# Minibinder variants against molybdenum cofactor cytidylyltransferase

The target is molybdenum cofactor cytidylyltransferase from Hyphomicrobiales.

Target sequence: MGMKVAIAVLAAGRSTRMGSFNKLLSRFGEVPLVQLSITQAIAAGRGPVFLVTGHMADEIREAISGFPVTIVHNSEYASGLSSSIRTALRVIPDDCAGVLIHLADMPLVTEIDIAAISDAFICNEGGVVVRATACGKPGNPVVLPRSLFSELSLLEGDTGARGLIAASEIPVIDVEIGRAASYDVDTPEALEAAGGFRPSR

Starting binder, our initial reference: MIEKIKKEILEHLKFYYETFAEKYPESIQGKIMKGIVAVYKLKLEMIGEDEEKLKKILKELEKMKDKYDKKGLNFKELYKKFLKKQ

Modelled complex:
């Protein structure tokens, strides 16, 4: 009935501090980080959910087995964030007015946050970029309108969409979600904090 | 005052966990609710004693029942019954 926003959960990157281990498989309580992230996207209920895999794709796929997500593999994940965005763009259905980019390693982003960001895009009839902010500073997630898809398909390297957004004439709407917009899991201490300390019974 | 807000947050999280995650652990809805509760527990730990942020979390958890009531699940009434058992 209403406008749809596809949600692309980016889960392709390596955990550079962990060597062969992928931090997205670490548990927060009883829940793997990647599962925690996709559950928020699904619960937001604003459009189809895509999971972009790369490093340790088979293990990631197993960790979210049975969830209503479409998995898309990025074989070029080593070339940086832009390749994951391009991979997501290839599969966004024509009836989605845009794509919300959600980074799987950001555990504080809730389904309410994703819904609010998506709704701001919808309330502006899909004619804006919507980005989350933390105390006024730009962060993630971000919603990119379909009108930017051709330019986004030309991105290279580790840069995200930020430079393209800054150069475009498309209005930007900020949605404040607090620390969630800037908090990512980069350390073993952060991995242990998220689920509450739940040693086995 | 802060302890009362934290207690109310934990009561909501226990309610959501028991209603879906614990009762239907193999269902997709149960697994989704487990993830939602995990995120709010993390937020509660990281916020600490910030009363305004705690009140915001409590409001979010109170409003979540509206989502399920639109699906006909009667969560506002179930929560009232849950509180009487506590």
């Amino acid at each position: 009935m209403g406008m749809k926003v596809a949600i692309a959960v980016l889960a392709a990157g390596r955990s550079t501090r962990m060597g062969s281990f992928n931090k997205l498989l670490s548990r927060f309580g009883e829940v793997p980080l990647v599962q925690l992230s996709i559950t928020q996207a699904i619960a937001a209920g604003r459009g189809p959910v895509f999971l972009v895999t790369g490093h340790m794709a088979d293990e990631i796929r197993e960790a979210i087995s049975g969830f209503p997500v479409t998995i898309v593999h990025n074989s070029e994940y080593a070339s940086g964030l832009s390749s994951s965005i391009r991979t997501a763009l290839r599969v966004i259905p024509d009836d989605c007015a845009g794509v919300l980019i959600h980074l799987a390693d950001m555990p504080l982003v809730t389904e309410i946050d994703i819904a609010a960001i998506s709704d701001a895009f919808i309330c502006n009839e899909g004619g804006v970029v919507v980005r989350a902010t933390a105390c006024g500073k730009p962060g993630n997630p971000v919603v990119l309108p379909r009108s930017l898809f051709s330019e986004l398909s030309l991105l290279e390297g580790d840069t995200g969409a930020r430079g393209l957004i800054a150069a475009s004439e498309i209005p930007v709407i900020d949605v404040e979600i607090g620390r969630a917009a800037s908090y990512d899991v980069d350390t073993p201490e952060a991995l242990e904090a998220a689920g509450g300390f739940r040693p086995s019974r | 005052m802060i302890e009362k807000i934290k207690k109310e947050i934990l009561e909501h999280l226990k309610f959501y966990y028991e209603t879906f995650a614990e009762k239907y652990p193999e269902s997709i809805q149960g697994k989704i609710m487990k993830g939602i509760v995990a995120v709010y527990k993390l937020k509660l730990e990281m916020i600490g004693e910030d009363e305004e942020k705690l009140k915001k979390i409590l409001k979010e958890l109170e409003k979540m029942k509206d989502k399920y009531d639109k699906k006909g699940l009667n969560f506002k009434e179930l929560y009232k019954k849950f509180l009487k058992k506590q």

Every structure and every change in binding described here is computed, not measured.

## The second helix and its neighbors

Binder K34 forms a salt bridge with target E30 and touches V31, while binder I36 only grazes the target. Is the K34E/I36T candidate predicted to bind less well than the reference? Yes, less well. T36 hydrogen-bonds to target Q40, but the bridge disappears and the pose shifts. Placing an acid near E30 may contribute.

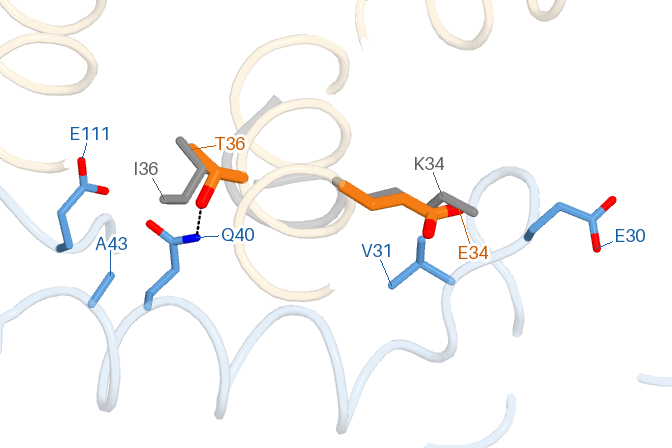
K34E and I36T near target E30 and Q40, with old side chains gray, new ones orange and target residues blue. Only one of the repeated predictions is pictured each time, with dashes for its possible hydrogen bonds; the description keeps to bonds found in a majority of the models.

Binder V39 rests against target L36, Q40 and L108. What happens if we introduce V39W? Predicted binding falls sharply, and the binder cannot be placed reliably. Tryptophan is probably too bulky for this site.

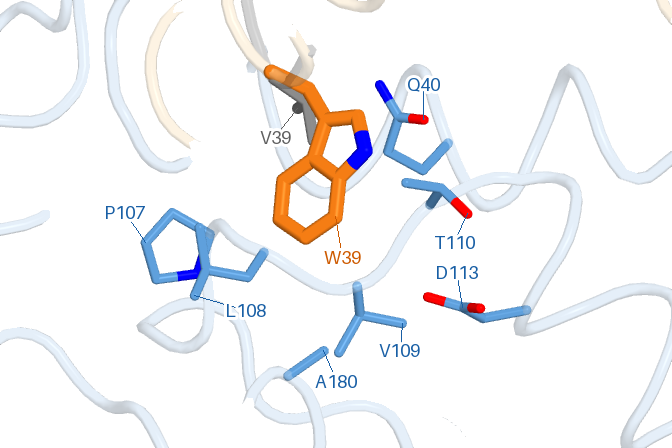
V39W laid onto the reference pose, near target Q40 and L108.

V39N replaces the same valine, and E45W replaces a binder residue with no lasting contact. Does the pair weaken or strengthen the modelled association? It weakens it. N39 hydrogen-bonds to the target's P107 backbone but leaves L36 and L108, while W45 reaches target A193 and A194. These additions may not repay the lost hydrophobic packing.

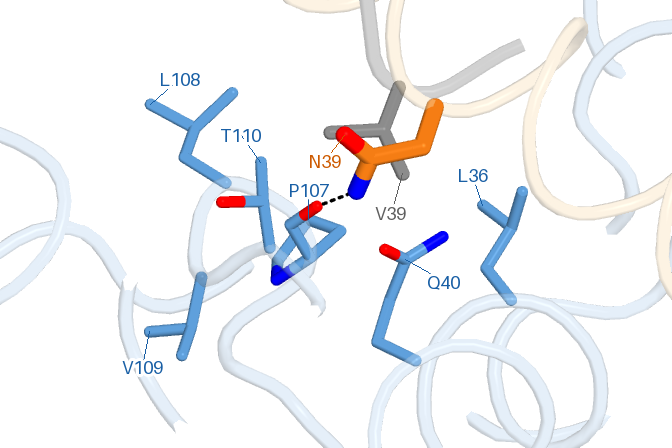
V39N near target L36, P107 and L108.

Binder I32 touches target T39 and I42; binder L42 touches target P107, L108 and A194. Would you expect I32K with L42Y to loosen the hold? Yes, the predicted hold loosens greatly, with no dependable pose. A buried charge or a crowded ring could be responsible.

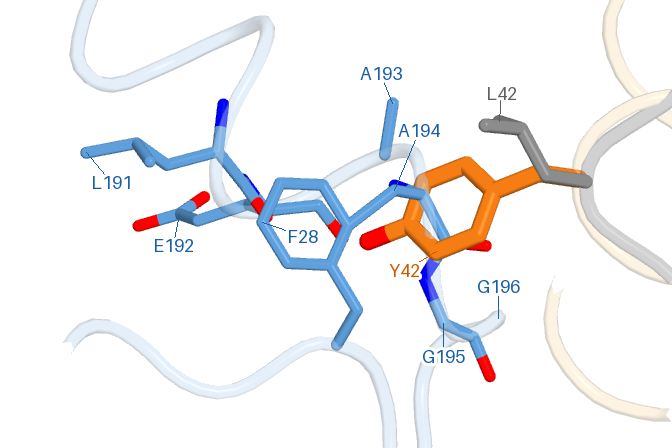
L42Y laid onto the reference pose, near target F28 and A194.

Binder Y40 lies against target T110. Does a candidate combining Y40W with L42Y bind less well? Yes, far less well by prediction, again without a trustworthy pose. Suspicion falls on the shared L42Y, though it is never tested alone.

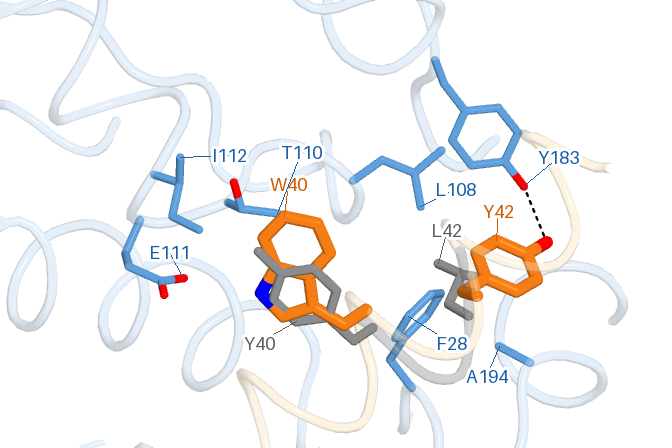
L42Y and Y40W near target L108, T110 and A194.

Binder K67 bonds to the target's A43 backbone and pairs with its E111. Suppose we introduce K67H and strip the packed valine with V39G: what happens? Computed binding decreases. Both new residues only skim the target, and binder K43 loses its hydrogen bond to target L108. Glycine probably leaves a gap and may also destabilize the helix.

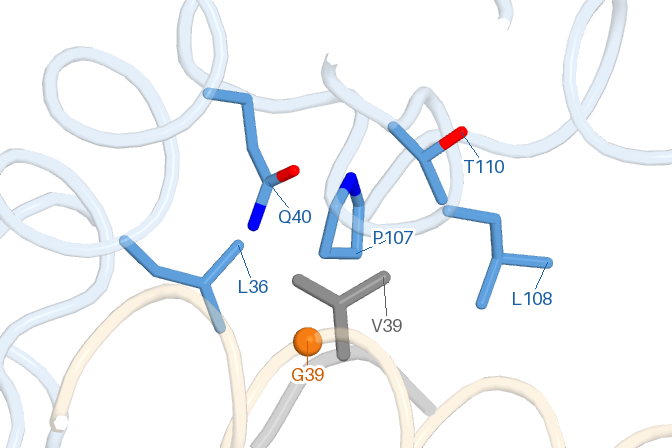
V39G near target L36, Q40 and L108.

At those same positions, do V39S and K67T weaken or strengthen the association? They are predicted to weaken it. S39 keeps target L36 and bonds to the P107 backbone, but the salt bridge to target E111 and binder K43's hydrogen bond are gone. A polar contact again seems a poor replacement for valine's packing.

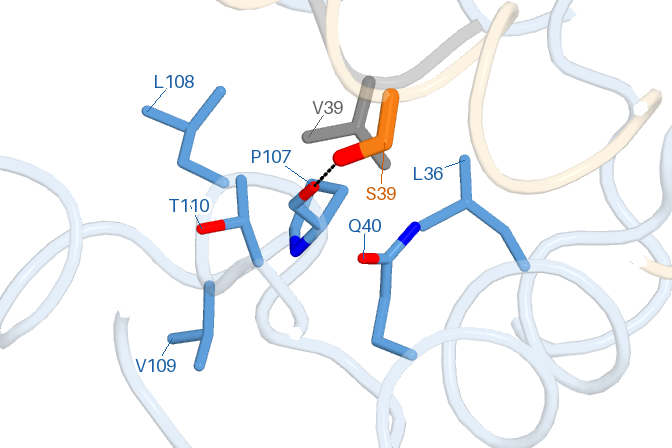
V39S near target L36 and P107.

## The third helix and the target's loops

Binder K53 has no persistent target contact. Would you expect K53E to loosen the hold? No, the modelled hold tightens, and this candidate becomes the reference. E53 hydrogen-bonds to the target's R179 backbone, binder M46 also bonds to R179, and binder K56 pairs with target D113. Glutamate can accept a hydrogen bond where lysine's side chain cannot, which may secure this edge.

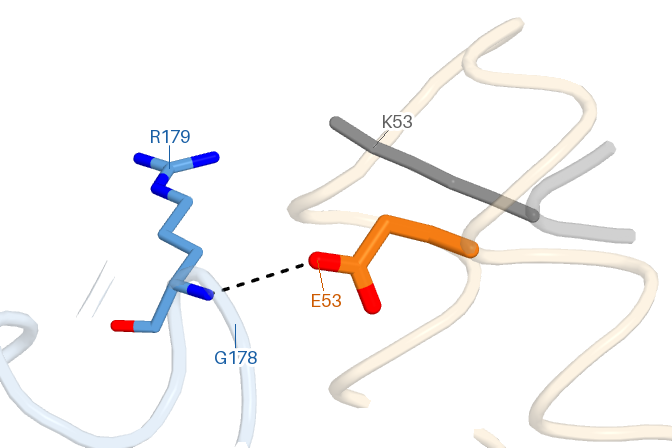
K53E near target G178 and R179.

E53L replaces that backbone-bonded glutamate. Is it predicted to bind less well than the reference? Yes, less well. Leucine finds no stable partner, and binder K56 loses its salt bridge, suggesting that the benefit requires more than removing lysine.

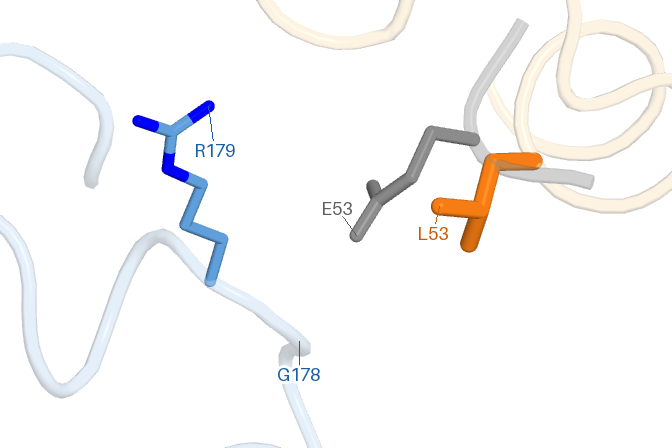
E53L near target G178 and R179.

Binder K41 touches target F28, and binder K67 still holds target A43 and E111. What happens if we introduce K41Y and K67E? Predicted binding increases, and both substitutions join the reference. Y41 spreads across target F28, F197, R198 and P199, and binder Y17 gains contact with F197 and P199. E67 merely brushes target R46. Aromatic packing is a plausible reason, although the two effects are not separated.

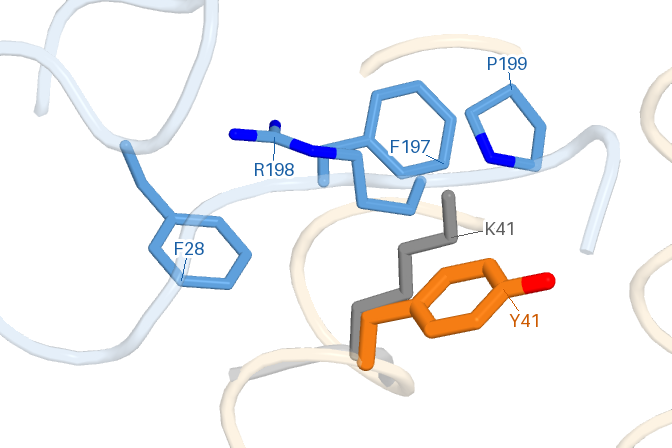
K41Y near target F28, F197 and P199.

Binder E60 hydrogen-bonds to target T110, touches I112 and sits near the similarly charged D113. Does E60D weaken or strengthen the association? It greatly weakens the computed association, leaving no reliable pose. The shorter acid may fail to reach T110 in this setting.

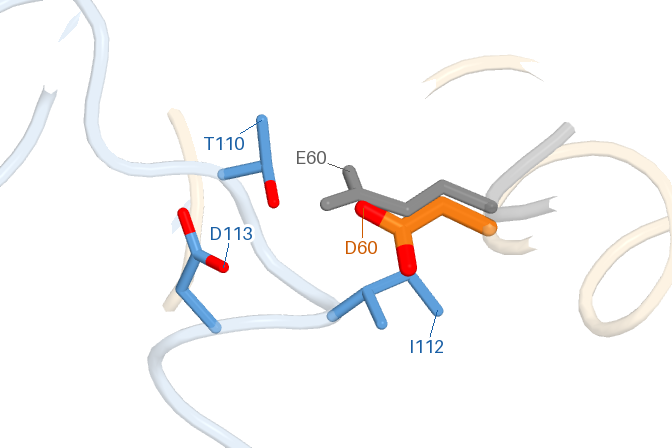
E60D laid onto the reference pose, near target T110, I112 and D113.

## The central contacts and their surroundings

Binder Y41 covers the target's aromatic patch, while binder K43 bonds to the target's L108 backbone and lies along L108 and T110. Would you expect Y41T with K43H to loosen the hold? Yes, the predicted loss is large. The binder adopts a different pose, with T41 disengaged and H43 against target F67, probably because two anchors go at once.

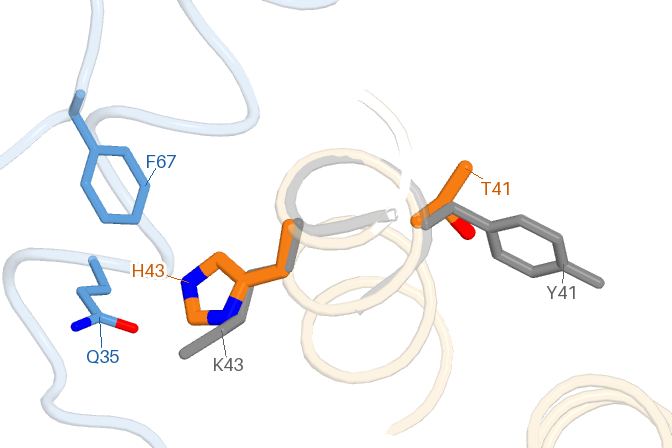
Y41T and K43H with the old binder laid onto the new pose, near target Q35 and F67.

In the reference, binder I36 touches target A43. Does I36R, together with Y41L at the aromatic patch, bind less well? Yes, the prediction is weaker. R36 gains a salt bridge to target E111, but L41 keeps only target F28 and F197, and binder E67 comes near E111. Reduced coverage and charge repulsion may outweigh the bridge.

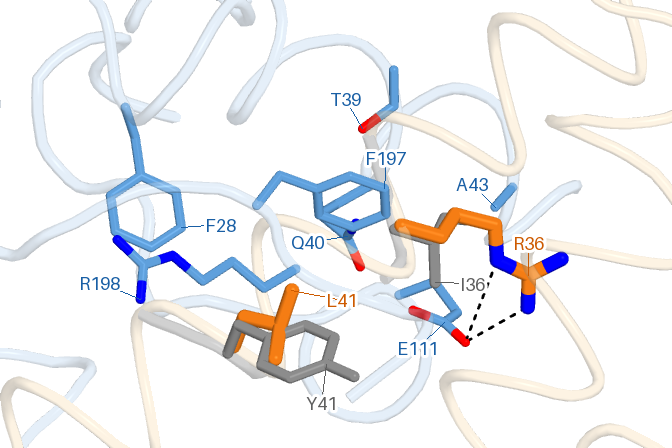
Y41L and I36R near target F28, F197 and E111.

Binder V39 now contacts target L36 and Q40, and binder Y40 contacts target T110. What happens with V39I and Y40Q? Modelled binding drops steeply. I39 adds target L108, but the new glutamine hardly reaches T110, and binder I28, I32 and I36 lose contacts. Either the missing ring or the extra bulk could unseat the helix.

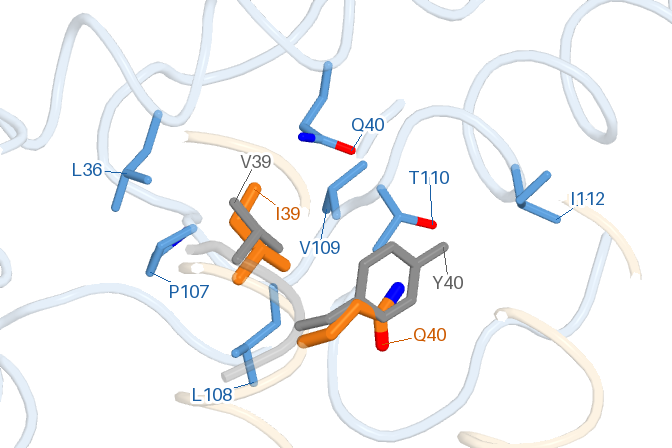
V39I and Y40Q near target L36, L108 and T110.

Binder I47 only grazes target R179, while binder E60 bonds to target T110. Does I47A with E60D weaken or strengthen the association? It strengthens the predicted association, and the pair enters the reference. A47 has no lasting contact, and D60 loses T110 but keeps target I112. Elsewhere, binder A38, Y40 and M46 gain contacts with target F28, E111 and R179, respectively. Since E60D alone fares badly, I47A appears to change its setting, perhaps by letting the helices settle differently. The two residues' own contacts do not explain the gain.

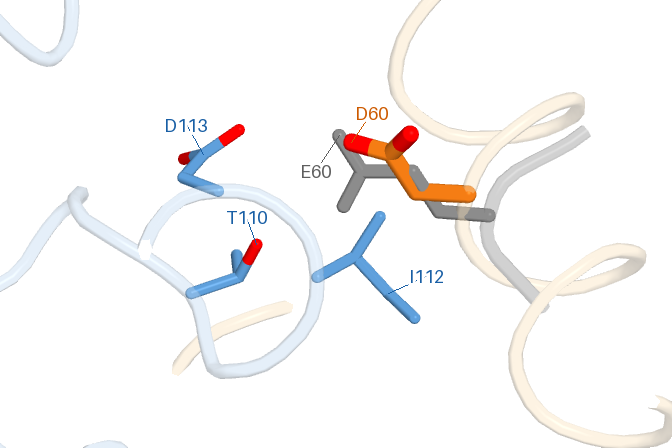
E60D near target T110, I112 and D113.

Binder Y17 lies against target F197 and P199, and binder I36 against target A43. Would you expect Y17Q with I36N to loosen the hold? Yes, the computed hold loosens. N36 hydrogen-bonds to target Q40 and E111, but Q17 leaves the aromatic patch. New polar bonds again seem not to make up for lost packing.

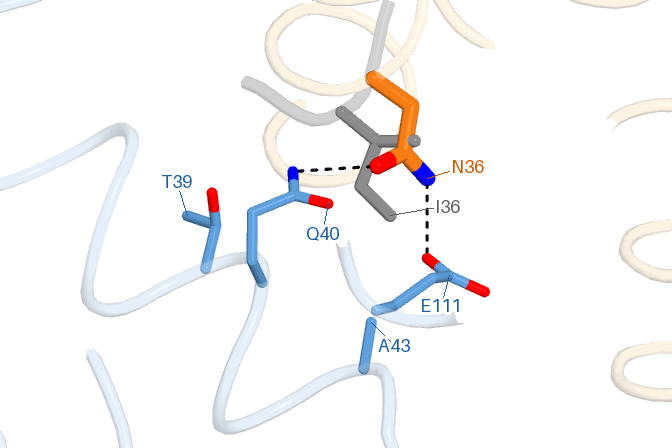
I36N near target Q40, A43 and E111.

I36F enlarges the binder residue facing target A43, and Y68M changes one with no regular contact. Is this candidate predicted to bind less well? Yes, far less well. F36 meets target I112, M68 skims target E111, and binder I32, V39 and Y40 lose contacts as others form. The ring may push the helix out of place.

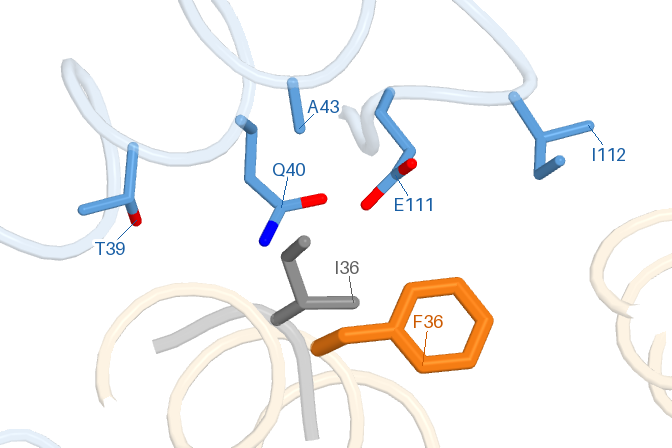
I36F near target A43 and I112.

Binder K43 still bonds to the target's L108 backbone. What happens if we introduce K43F alone? Predicted binding decreases sharply, and no convincing pose emerges. Phenylalanine's side chain cannot donate that hydrogen bond and probably fits poorly where the slender lysine lies.

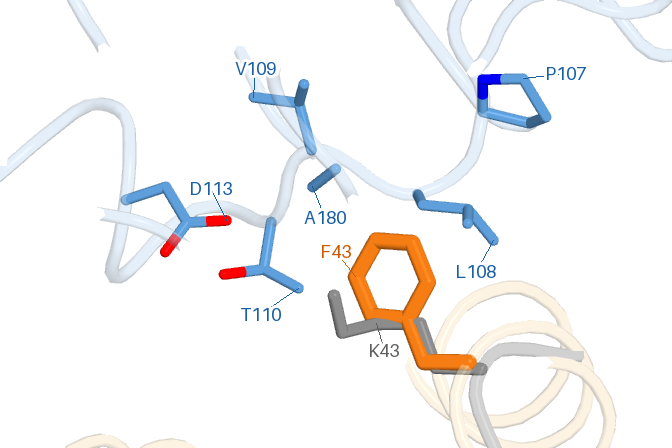
K43F laid onto the reference pose, near target L108 and T110.

## What the target wants from a binder

The best candidate carries K41Y, I47A, K53E, E60D and K67E. It is predicted to bind far better than the start, with a confidently modelled interface.

Its sequence: MIEKIKKEILEHLKFYYETFAEKYPESIQGKIMKGIVAVYYLKLEMAGEDEEELKKILKDLEKMKDEYDKKGLNFKELYKKFLKKQ

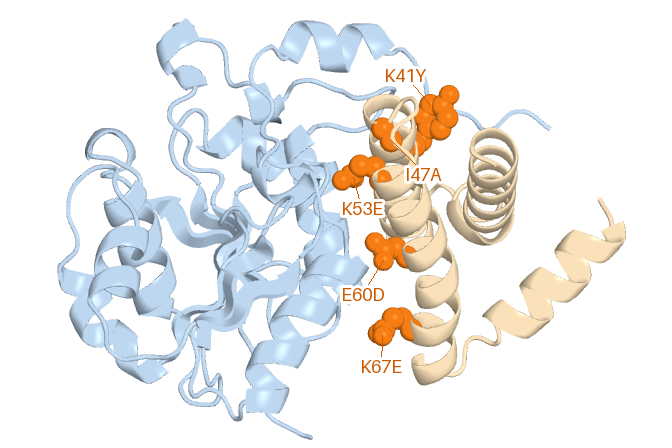
The whole final complex, with the target pale blue, the binder pale orange and side chains that differ from the start as orange spheres.

The predictions favor a snug second helix in the binder: compact, hydrophobic V39 against target L36, Q40 and L108, L42 against target P107 and L108, and K43 donating a hydrogen bond to the L108 backbone. Paired substitutions suggest, less firmly, keeping binder I32 and I36 aliphatic, Y40 beside target T110, and aromatic Y17 and Y41 around target F197.

On the binder's third helix, they favor a hydrogen-bond acceptor at 53 for the target's R179 backbone. D60 is favored only alongside A47. E67, which pairs with target R46 in the final model, is never tested alone.

The predictions argue against bulky rings at binder positions 36, 39, 42 and 43, and against trading hydrophobic packing at 36 or 39 for polar contacts.